# Side-chain substitutions in an antibody Fv against adenosylmethionine decarboxylase

The target was adenosylmethionine decarboxylase from Candidatus Bathyarchaeota archaeon.

Target sequence: MIGVHLIIDGVLHHRVDKEVGIRILTELPALIGMKILAGPLVVEGLPENPGWTGFVIIDKSHIAIHTFHDGNGVCIDVFSCKTFNEEVVSCYLKKHLPLKKVKSQVLERSEK

Starting Fv, numbered sequentially along each chain: VH: QVQLQESGPGLVKPSQTLSLTCSFSGFGSLIKYPMIGWIRQPSGKGLEWLAYIFHNDNKKYNPSLKSRLTISKDTSKNQVSLKITSVTAADTAVYFCARDDFRLFDYWGQGTLVTVSS VL: DIQMTQSTSSLSASVGDRVTITCRASQRISTFLAWYQQKPGKAVKLLIYYTRTLESGVPSRFSGSGSGTDYTLTISSLQQEDFATYFCQQDKSYPLTFGQGTKLEIK

In silico complex, binder last:
């Protein structure tokens, strides 16, 4: 097993500022037992594609958040080369984002 | 049925070390990921955050108390301890432990009164 | 450090009243604001976080609003069990800081 990928897709009750994204990307690595190597970096999308993308690099791993202001969509990727408790991560995200709807899946990443 | 309970000495003399223990239970699957904060309330005054400790030994202290604070955990006992050195009358307060959900305290103990007096 | 100020230390109200409690931060806190309820002899309860999100199990008569530095907690129709002290807390940056509290008393 090379790693675990938690994928979360959802709809927010209301827009979430980039500062919330920075906070989540700063905190989640510690929650999954990983150290930040670079970032977080959060940037706005182009004017015709309103929302923001946030990203943080951890050890051979990453966390990404994409918001879509048209329709209040959110997409979150948590990839780690180490196992982590997906329920704990999901509980954190449901608490710290104003999620209206959410779907998640866990993919094991393996060459076999 | 998250529960937290503080235990402390009740009375401490000035210049001594105040030691507090938080025992917690009912965390369910989160019991392996305890995140505990300490908050105090002097009589008739507001709340003051003191410290947190997370399951991975990530910890942070209120700089207003500087190096006087030490927080530690005993995972086998589901306990977190806080020590405050060189106490004065200003450290007289009710001390709370609480579950720390990254800066939000969703479950609190009932508090334990500590009085610093000669 | 971010100071939180609740300019009113005590309010008197009757059951059924609409009550508003205010909280001001010394600098912008970007909606990172929580409200807590404290009653004597009982554990402190988290009511609202991120300015307006109700904690699970909190009655809908509680609501929060605000932005920048100015925030409010509103109880739309006061009930007997709502007489308590209410604290705001900023969670934008460490050290975490609380307002001094507003005690809501029976008129």

All structures were predicted, and every binding outcome was inferred from them without any measurement.

## CDR-H3 and the VL contacts with the target helices

In step 1, VH R103Y/VL Y49E was predicted to hinder binding severely relative to the starting design, which served as the first reference. VH R103 had formed a salt bridge with target E27 while lying against the like-charged target R23, and the framework residue VL Y49 had rested on target K95. The variant could not be placed reliably on the target, and the effects of the two substitutions could not be separated.

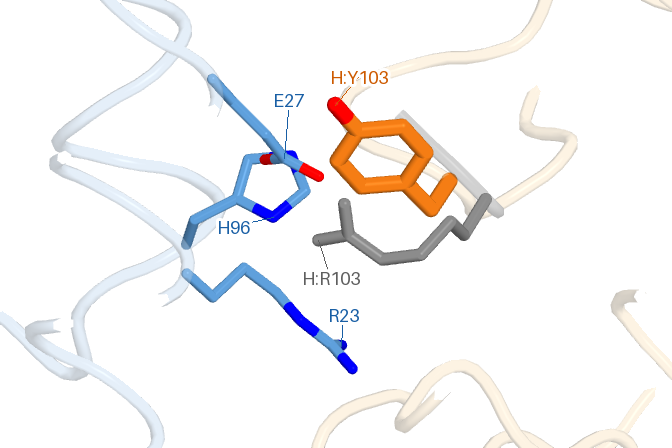
VH R103Y laid onto the reference pose near target R23, E27 and H96, with the old side chain gray, the new one orange and target residues blue. The close-ups each come from a single predicted structure, whose polar contacts are dashed; the description keeps to bonds found in a majority of the models.

The VH F102L variant of step 2 showed much poorer predicted binding. In the reference, this CDR-H3 phenylalanine lay against target E27, L31 and Y92. Leucine is hydrophobic but lacks the broad, flat ring, and it gave no dependable pose, suggesting that the starting interface relied on the ring's fit.

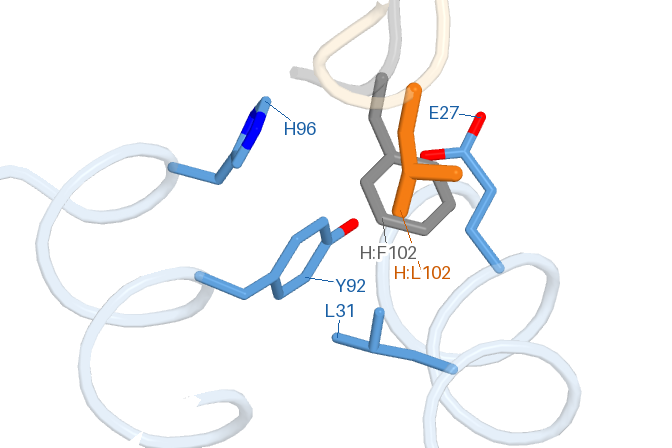
VH F102L with target E27, L31, Y92 and H96.

In step 3, VH Y33L/D101Y left predicted binding essentially unchanged and was not retained. Leucine at VH 33, in CDR-H1, preserved the contact with target V88. Tyrosine at VH 101 gave up the aspartate's salt bridge to target K95, but packed against target C91, Y92 and K95 and hydrogen-bonded to target H96 through its backbone. The added packing may have offset the lost charge pair.

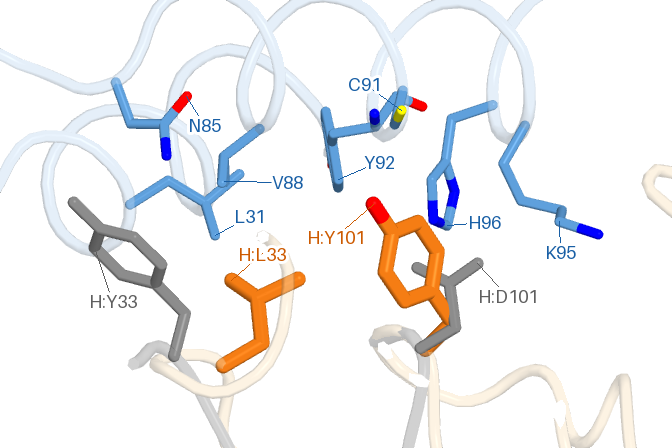
VH Y33L/D101Y with target L31, N85, V88, C91, Y92, K95 and H96.

With VH F102V introduced in step 4, the computed affinity fell sharply, and the binding orientation became uncertain. Valine is short and branches close to the backbone, so it probably could not cover target E27, L31 and Y92 as the ring had. As with leucine, hydrophobicity alone appeared insufficient in this background.

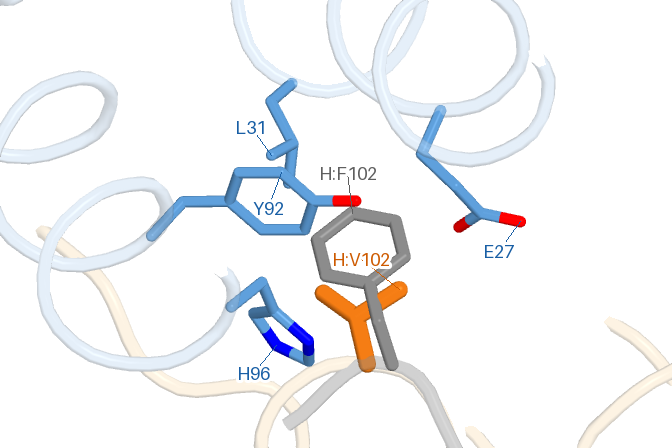
VH F102V beside target E27, L31, Y92 and H96.

In step 5, VH R103E/VL K92D greatly hindered binding in the model. VH R103 had paired with target E27, and VL K92, in CDR-L3, with target E19. No reliable complex emerged, but reversing both charges would be expected to turn these salt bridges into repulsions between carboxylates.

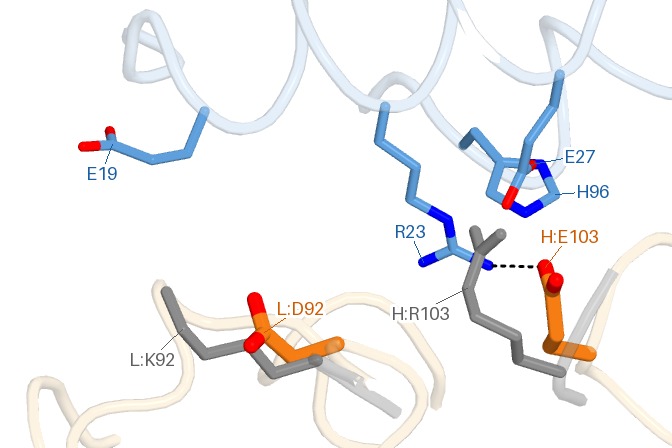
VH R103E/VL K92D with target E19, R23, E27 and H96.

The VL F32I variant of step 6 showed poorer predicted binding. The CDR-L1 phenylalanine had covered target E19, V20 and R23, about one turn of helix. An aromatic face suits both valine and the aliphatic stems of charged residues. Isoleucine plausibly covered less of this surface, although its contacts could not be established.

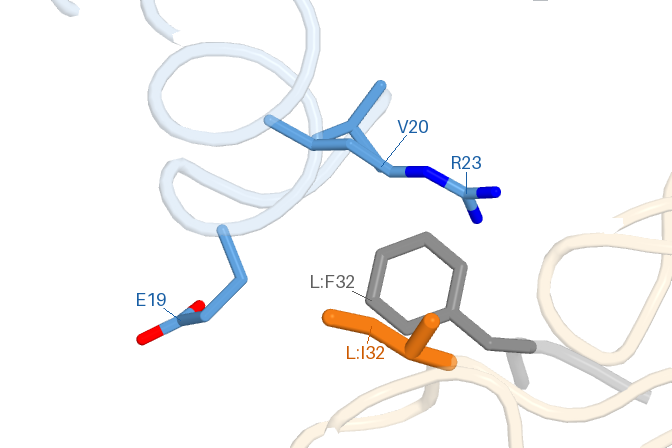
VL F32I with target E19, V20 and R23.

In step 7, VH R103N weakened modelled binding to the target and left the pose unresolved. Neutral asparagine removed the positive charge near target R23, but could not keep the salt bridge to target E27 and had less length to lay against R23. With no other substitution to compensate, the losses apparently outweighed the relief.

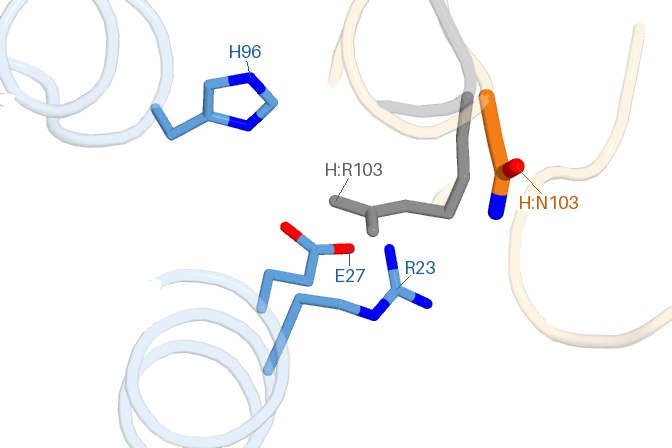
VH R103N with target R23, E27 and H96.

With VH L30F/VL Y49W introduced in step 8, the predicted affinity held steady, and the reference was kept. Neither side chain at VH 30, in CDR-H1, engaged the target consistently. Tryptophan at VL 49 extended the contact from target K95 to H96 and L97. Its neighbour VL Y50, however, lost its hydrogen bond and packing with target H96 and lay instead against target H14, V16 and V20, so gains and losses may have cancelled.

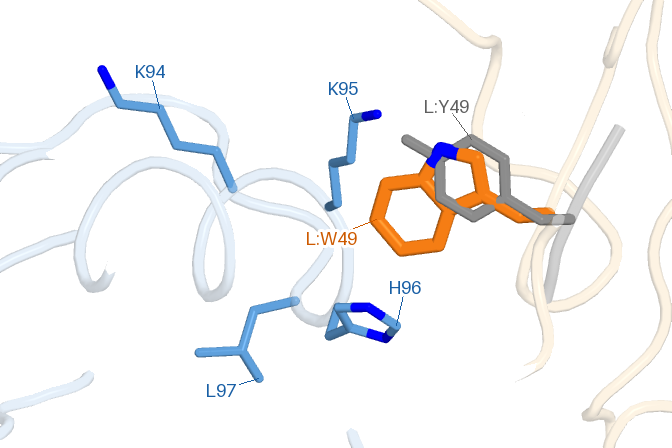
VL Y49W with target K94, K95, H96 and L97.

In step 9, VH D101H/VL D91Y was predicted to hinder binding. VH D101 had formed a salt bridge with target K95 and a hydrogen bond with target H96, while VL D91, in CDR-L3, had held target R23 by a salt bridge and a backbone hydrogen bond. The larger rings may have fitted poorly at either site, but without a trustworthy pose the cause remained open.

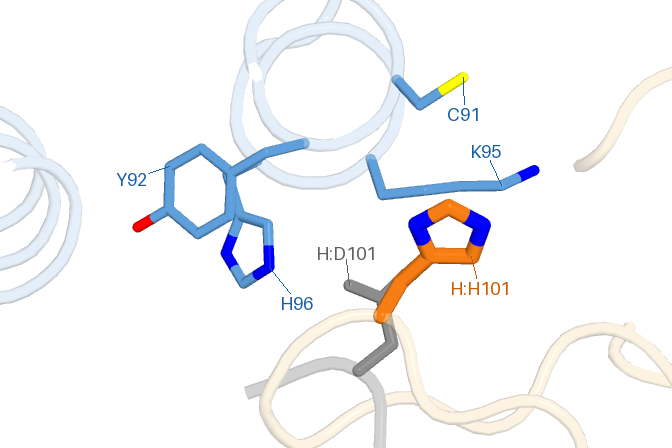
VH D101H with target C91, Y92, K95 and H96.

## CDR-H2 and the contacts around target K95 and R23

The VH H55W variant of step 10 showed better predicted binding and became the reference. The CDR-H2 histidine had only grazed target A30 and L31, and tryptophan made just marginal contact with A30. A larger, less polar ring may suit this hydrophobic patch, but the contacts did not clearly explain the gain.

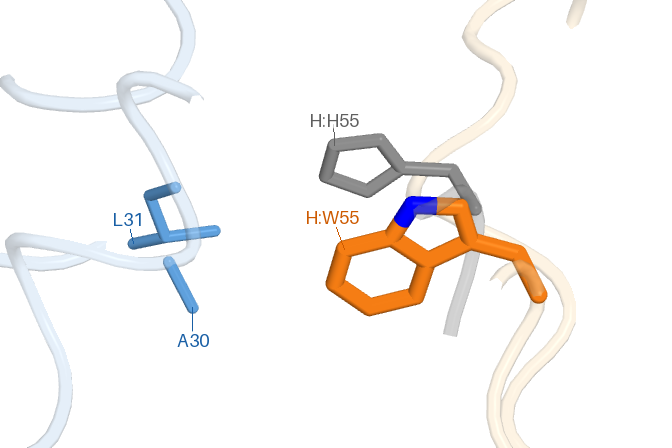
VH H55W with target A30 and L31.

In step 11, VH D101S/VL Y49M greatly strengthened predicted binding, and both substitutions were carried forward. Serine dropped the salt bridge to target K95 and bonded to target H96 through its backbone. Methionine still lay against K95 but lacked the hydrogen bond that the tyrosine had made to that residue's backbone in the reference.

New packing appeared between VH D106 and target K95, VL Y50 and target V20, and VL T53 and target P98, while VL S30 ceased to pack against target E19. The slimmer side chains may have let their neighbours settle closer, although neither substitution was tested alone.

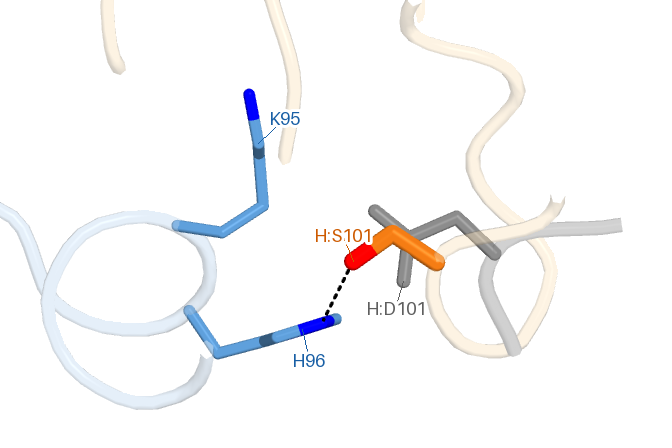
VH D101S with target K95 and H96.

With VH R103G/VL D91F introduced in step 12, the computed affinity rose substantially, making this variant the reference. Glycine made no lasting target contact, so both the salt bridge to target E27 and the like charge beside target R23 disappeared. VL D91 had by then held R23 only through a backbone hydrogen bond, which phenylalanine kept while also packing against the arginine. Elsewhere, VH L30 gained contact with target C91, and VH W55 lost contact with target A30.

The new ring may have taken over the packing of VH R103 without its repulsion, a compensation unavailable to VH R103N. Glycine may also have provided room that VL D91Y lacked in step 9.

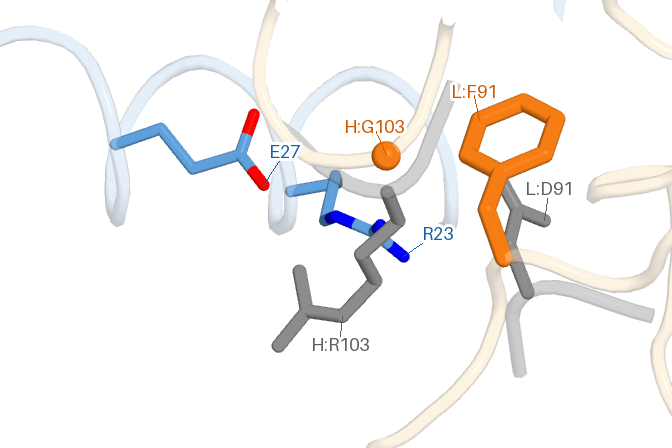
VH R103G/VL D91F with target R23 and E27.

## Hydrophobic side chains across the CDRs

In step 13, VH L104I was binding-neutral in the prediction and was not adopted. The CDR-H3 leucine had touched target K95 and H96, whereas its isomer reached only K95. Packing against H96 from this position therefore seemed dispensable.

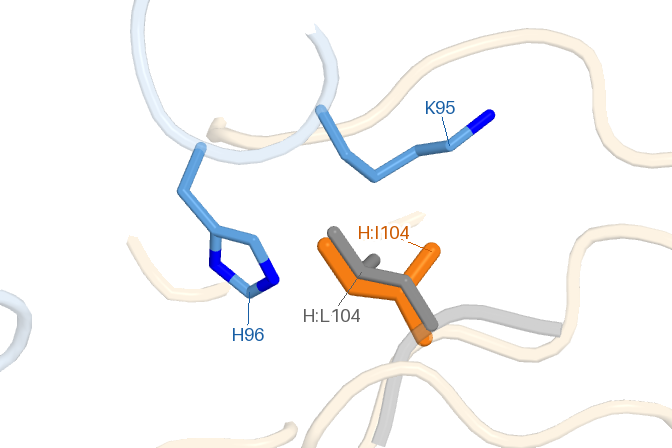
VH L104I with target K95 and H96.

The VH W55H/VL F91D variant of step 14, which restored two starting residues, showed poorer predicted binding. Histidine gave up the tryptophan's packing against target L31 and merely brushed target A30, although VH F54 gained contact with both. Aspartate replaced the ring's packing against target R23 with a salt bridge, and VL K92 lost its backbone hydrogen bond to R23. The charge pair apparently did not make up for the combined losses.

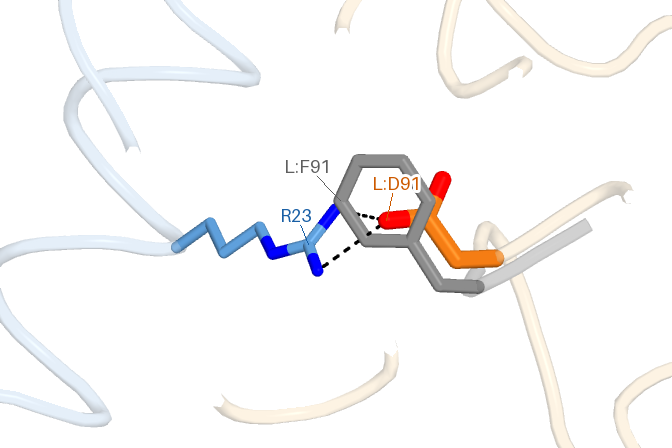
VL F91D with target R23.

In step 15, VH L30I left modelled binding about the same, and the reference stood. Both isomers lay against target E87, V88 and C91, suggesting that this site tolerated either branching pattern. In CDR-H2, VH F54 gained packing with target A30 and L31 as VH W55 lost its contact with L31.

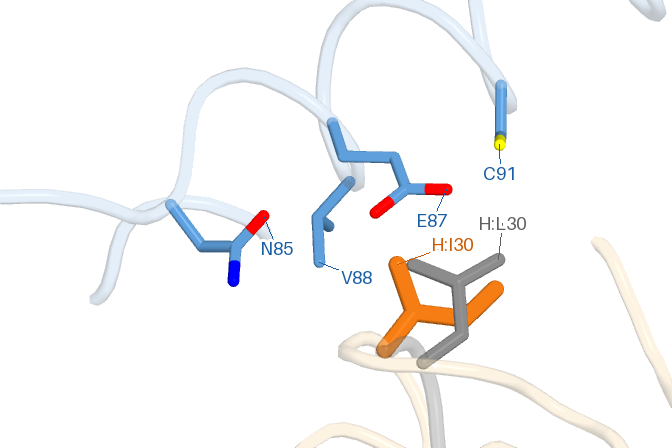
VH L30I with target N85, E87, V88 and C91.

With VH F102M introduced in step 16, the predicted affinity held steady, and phenylalanine was retained. Long, flexible methionine reproduced the packing against target E27, L31 and Y92. Its backbone also formed a hydrogen bond to target R23, while that of VL K92 lost its bond to the same residue.

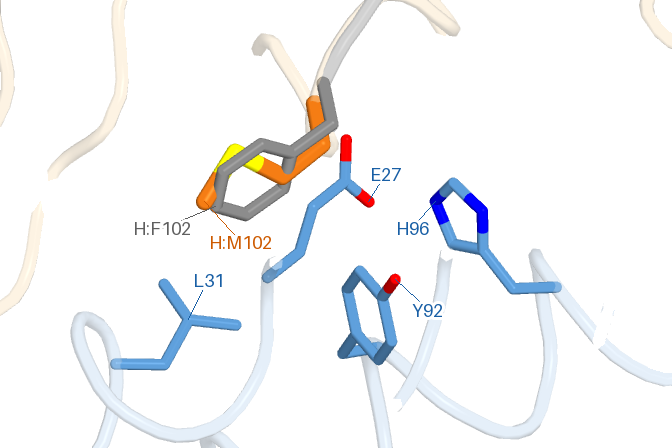
VH F102M with target E27, L31, Y92 and H96.

In step 17, VH F102N was also predicted to be binding-neutral and was not carried forward. Asparagine contacted target E27 and Y92 and bonded to target R23 through its backbone, but did not reach target L31. VH F54 covered L31 instead, VH N56 hydrogen-bonded to the backbone of target A30, and VH S101 packed against target K95. The remodelled interface may have depended less on VH 102 than the starting one had, although leucine and valine were not retested in it.

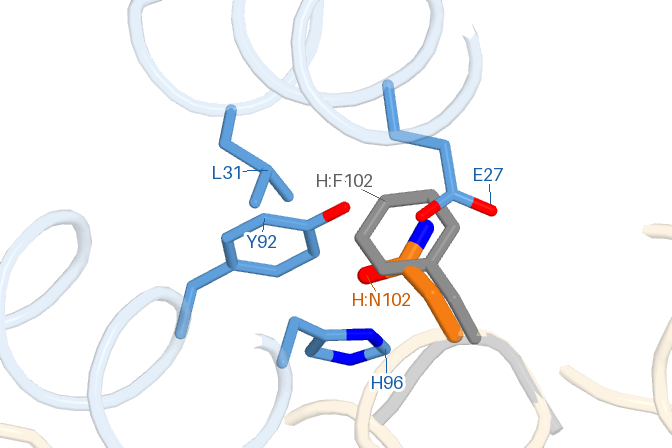
VH F102N beside target E27, L31, Y92 and H96.

The VH L104H/VL Y50F variant of step 18 showed far poorer predicted binding and could not be positioned with confidence. VH L104 had rested against target K95 and H96, while VL Y50, in CDR-L2, had contacted target V20 and H96 and hydrogen-bonded to the latter. Loss of the tyrosine hydroxyl, a polar ring in place of leucine, or both could have disrupted the site around H96.

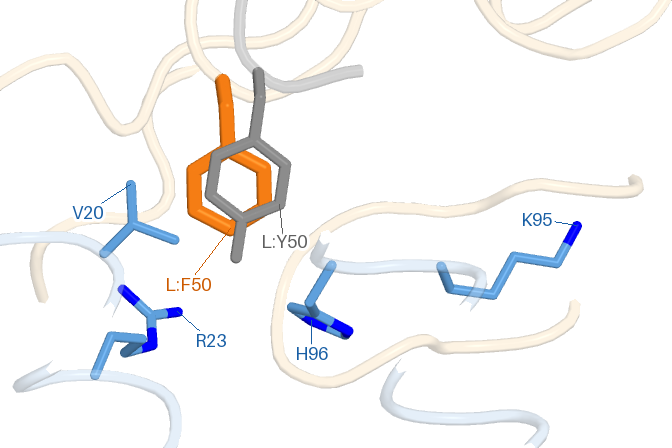
VL Y50F with target V20, R23, K95 and H96.

## The assembled interface and the target's preferences

The best-ranked design was that of step 12, carrying VH H55W/D101S/R103G and VL Y49M/D91F. It was predicted to bind far better than the starting Fv, with a confidently modelled interface.

Final sequence: VH: QVQLQESGPGLVKPSQTLSLTCSFSGFGSLIKYPMIGWIRQPSGKGLEWLAYIFWNDNKKYNPSLKSRLTISKDTSKNQVSLKITSVTAADTAVYFCARDSFGLFDYWGQGTLVTVSS VL: DIQMTQSTSSLSASVGDRVTITCRASQRISTFLAWYQQKPGKAVKLLIMYTRTLESGVPSRFSGSGSGTDYTLTISSLQQEDFATYFCQQFKSYPLTFGQGTKLEIK

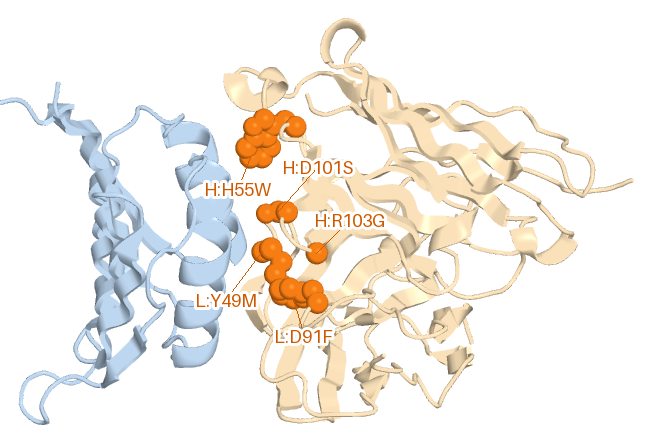
The whole final complex, with the target pale blue, the binder pale orange and side chains that differ from the start as orange spheres.

The predictions favored an interface built around target R23, K95 and H96. At R23 they favored aromatic packing from VL F32 and VL F91, the latter paired with glycine at VH 103, while a positive VL K92 faced target E19. At K95 and H96 they favored a small VH S101 together with a flexible VL M49, alongside an aliphatic residue at VH 104 and the hydrogen-bonding VL Y50. VH D106 and VL E55 still supplied salt bridges to target K95.

Hydrophobic contacts completed the preferred site: tryptophan at VH 55 by target L31, leucine or isoleucine at VH 30 by target V88 and C91, and VH F102 across target E27, L31 and Y92. Methionine and asparagine were tolerated at VH 102 in the final background.

In the starting background, the predictions disfavored branched aliphatic replacements for VH F102 or VL F32, joint charge reversal opposite target E19 and E27, and removal of VH R103 without compensation. In the final one, they disfavored altering VH L104 and VL Y50 together to histidine and phenylalanine. Both large predicted gains gave up a salt bridge while adding packing, suggesting that close fit around this target's charged residues mattered more than pairing every charge.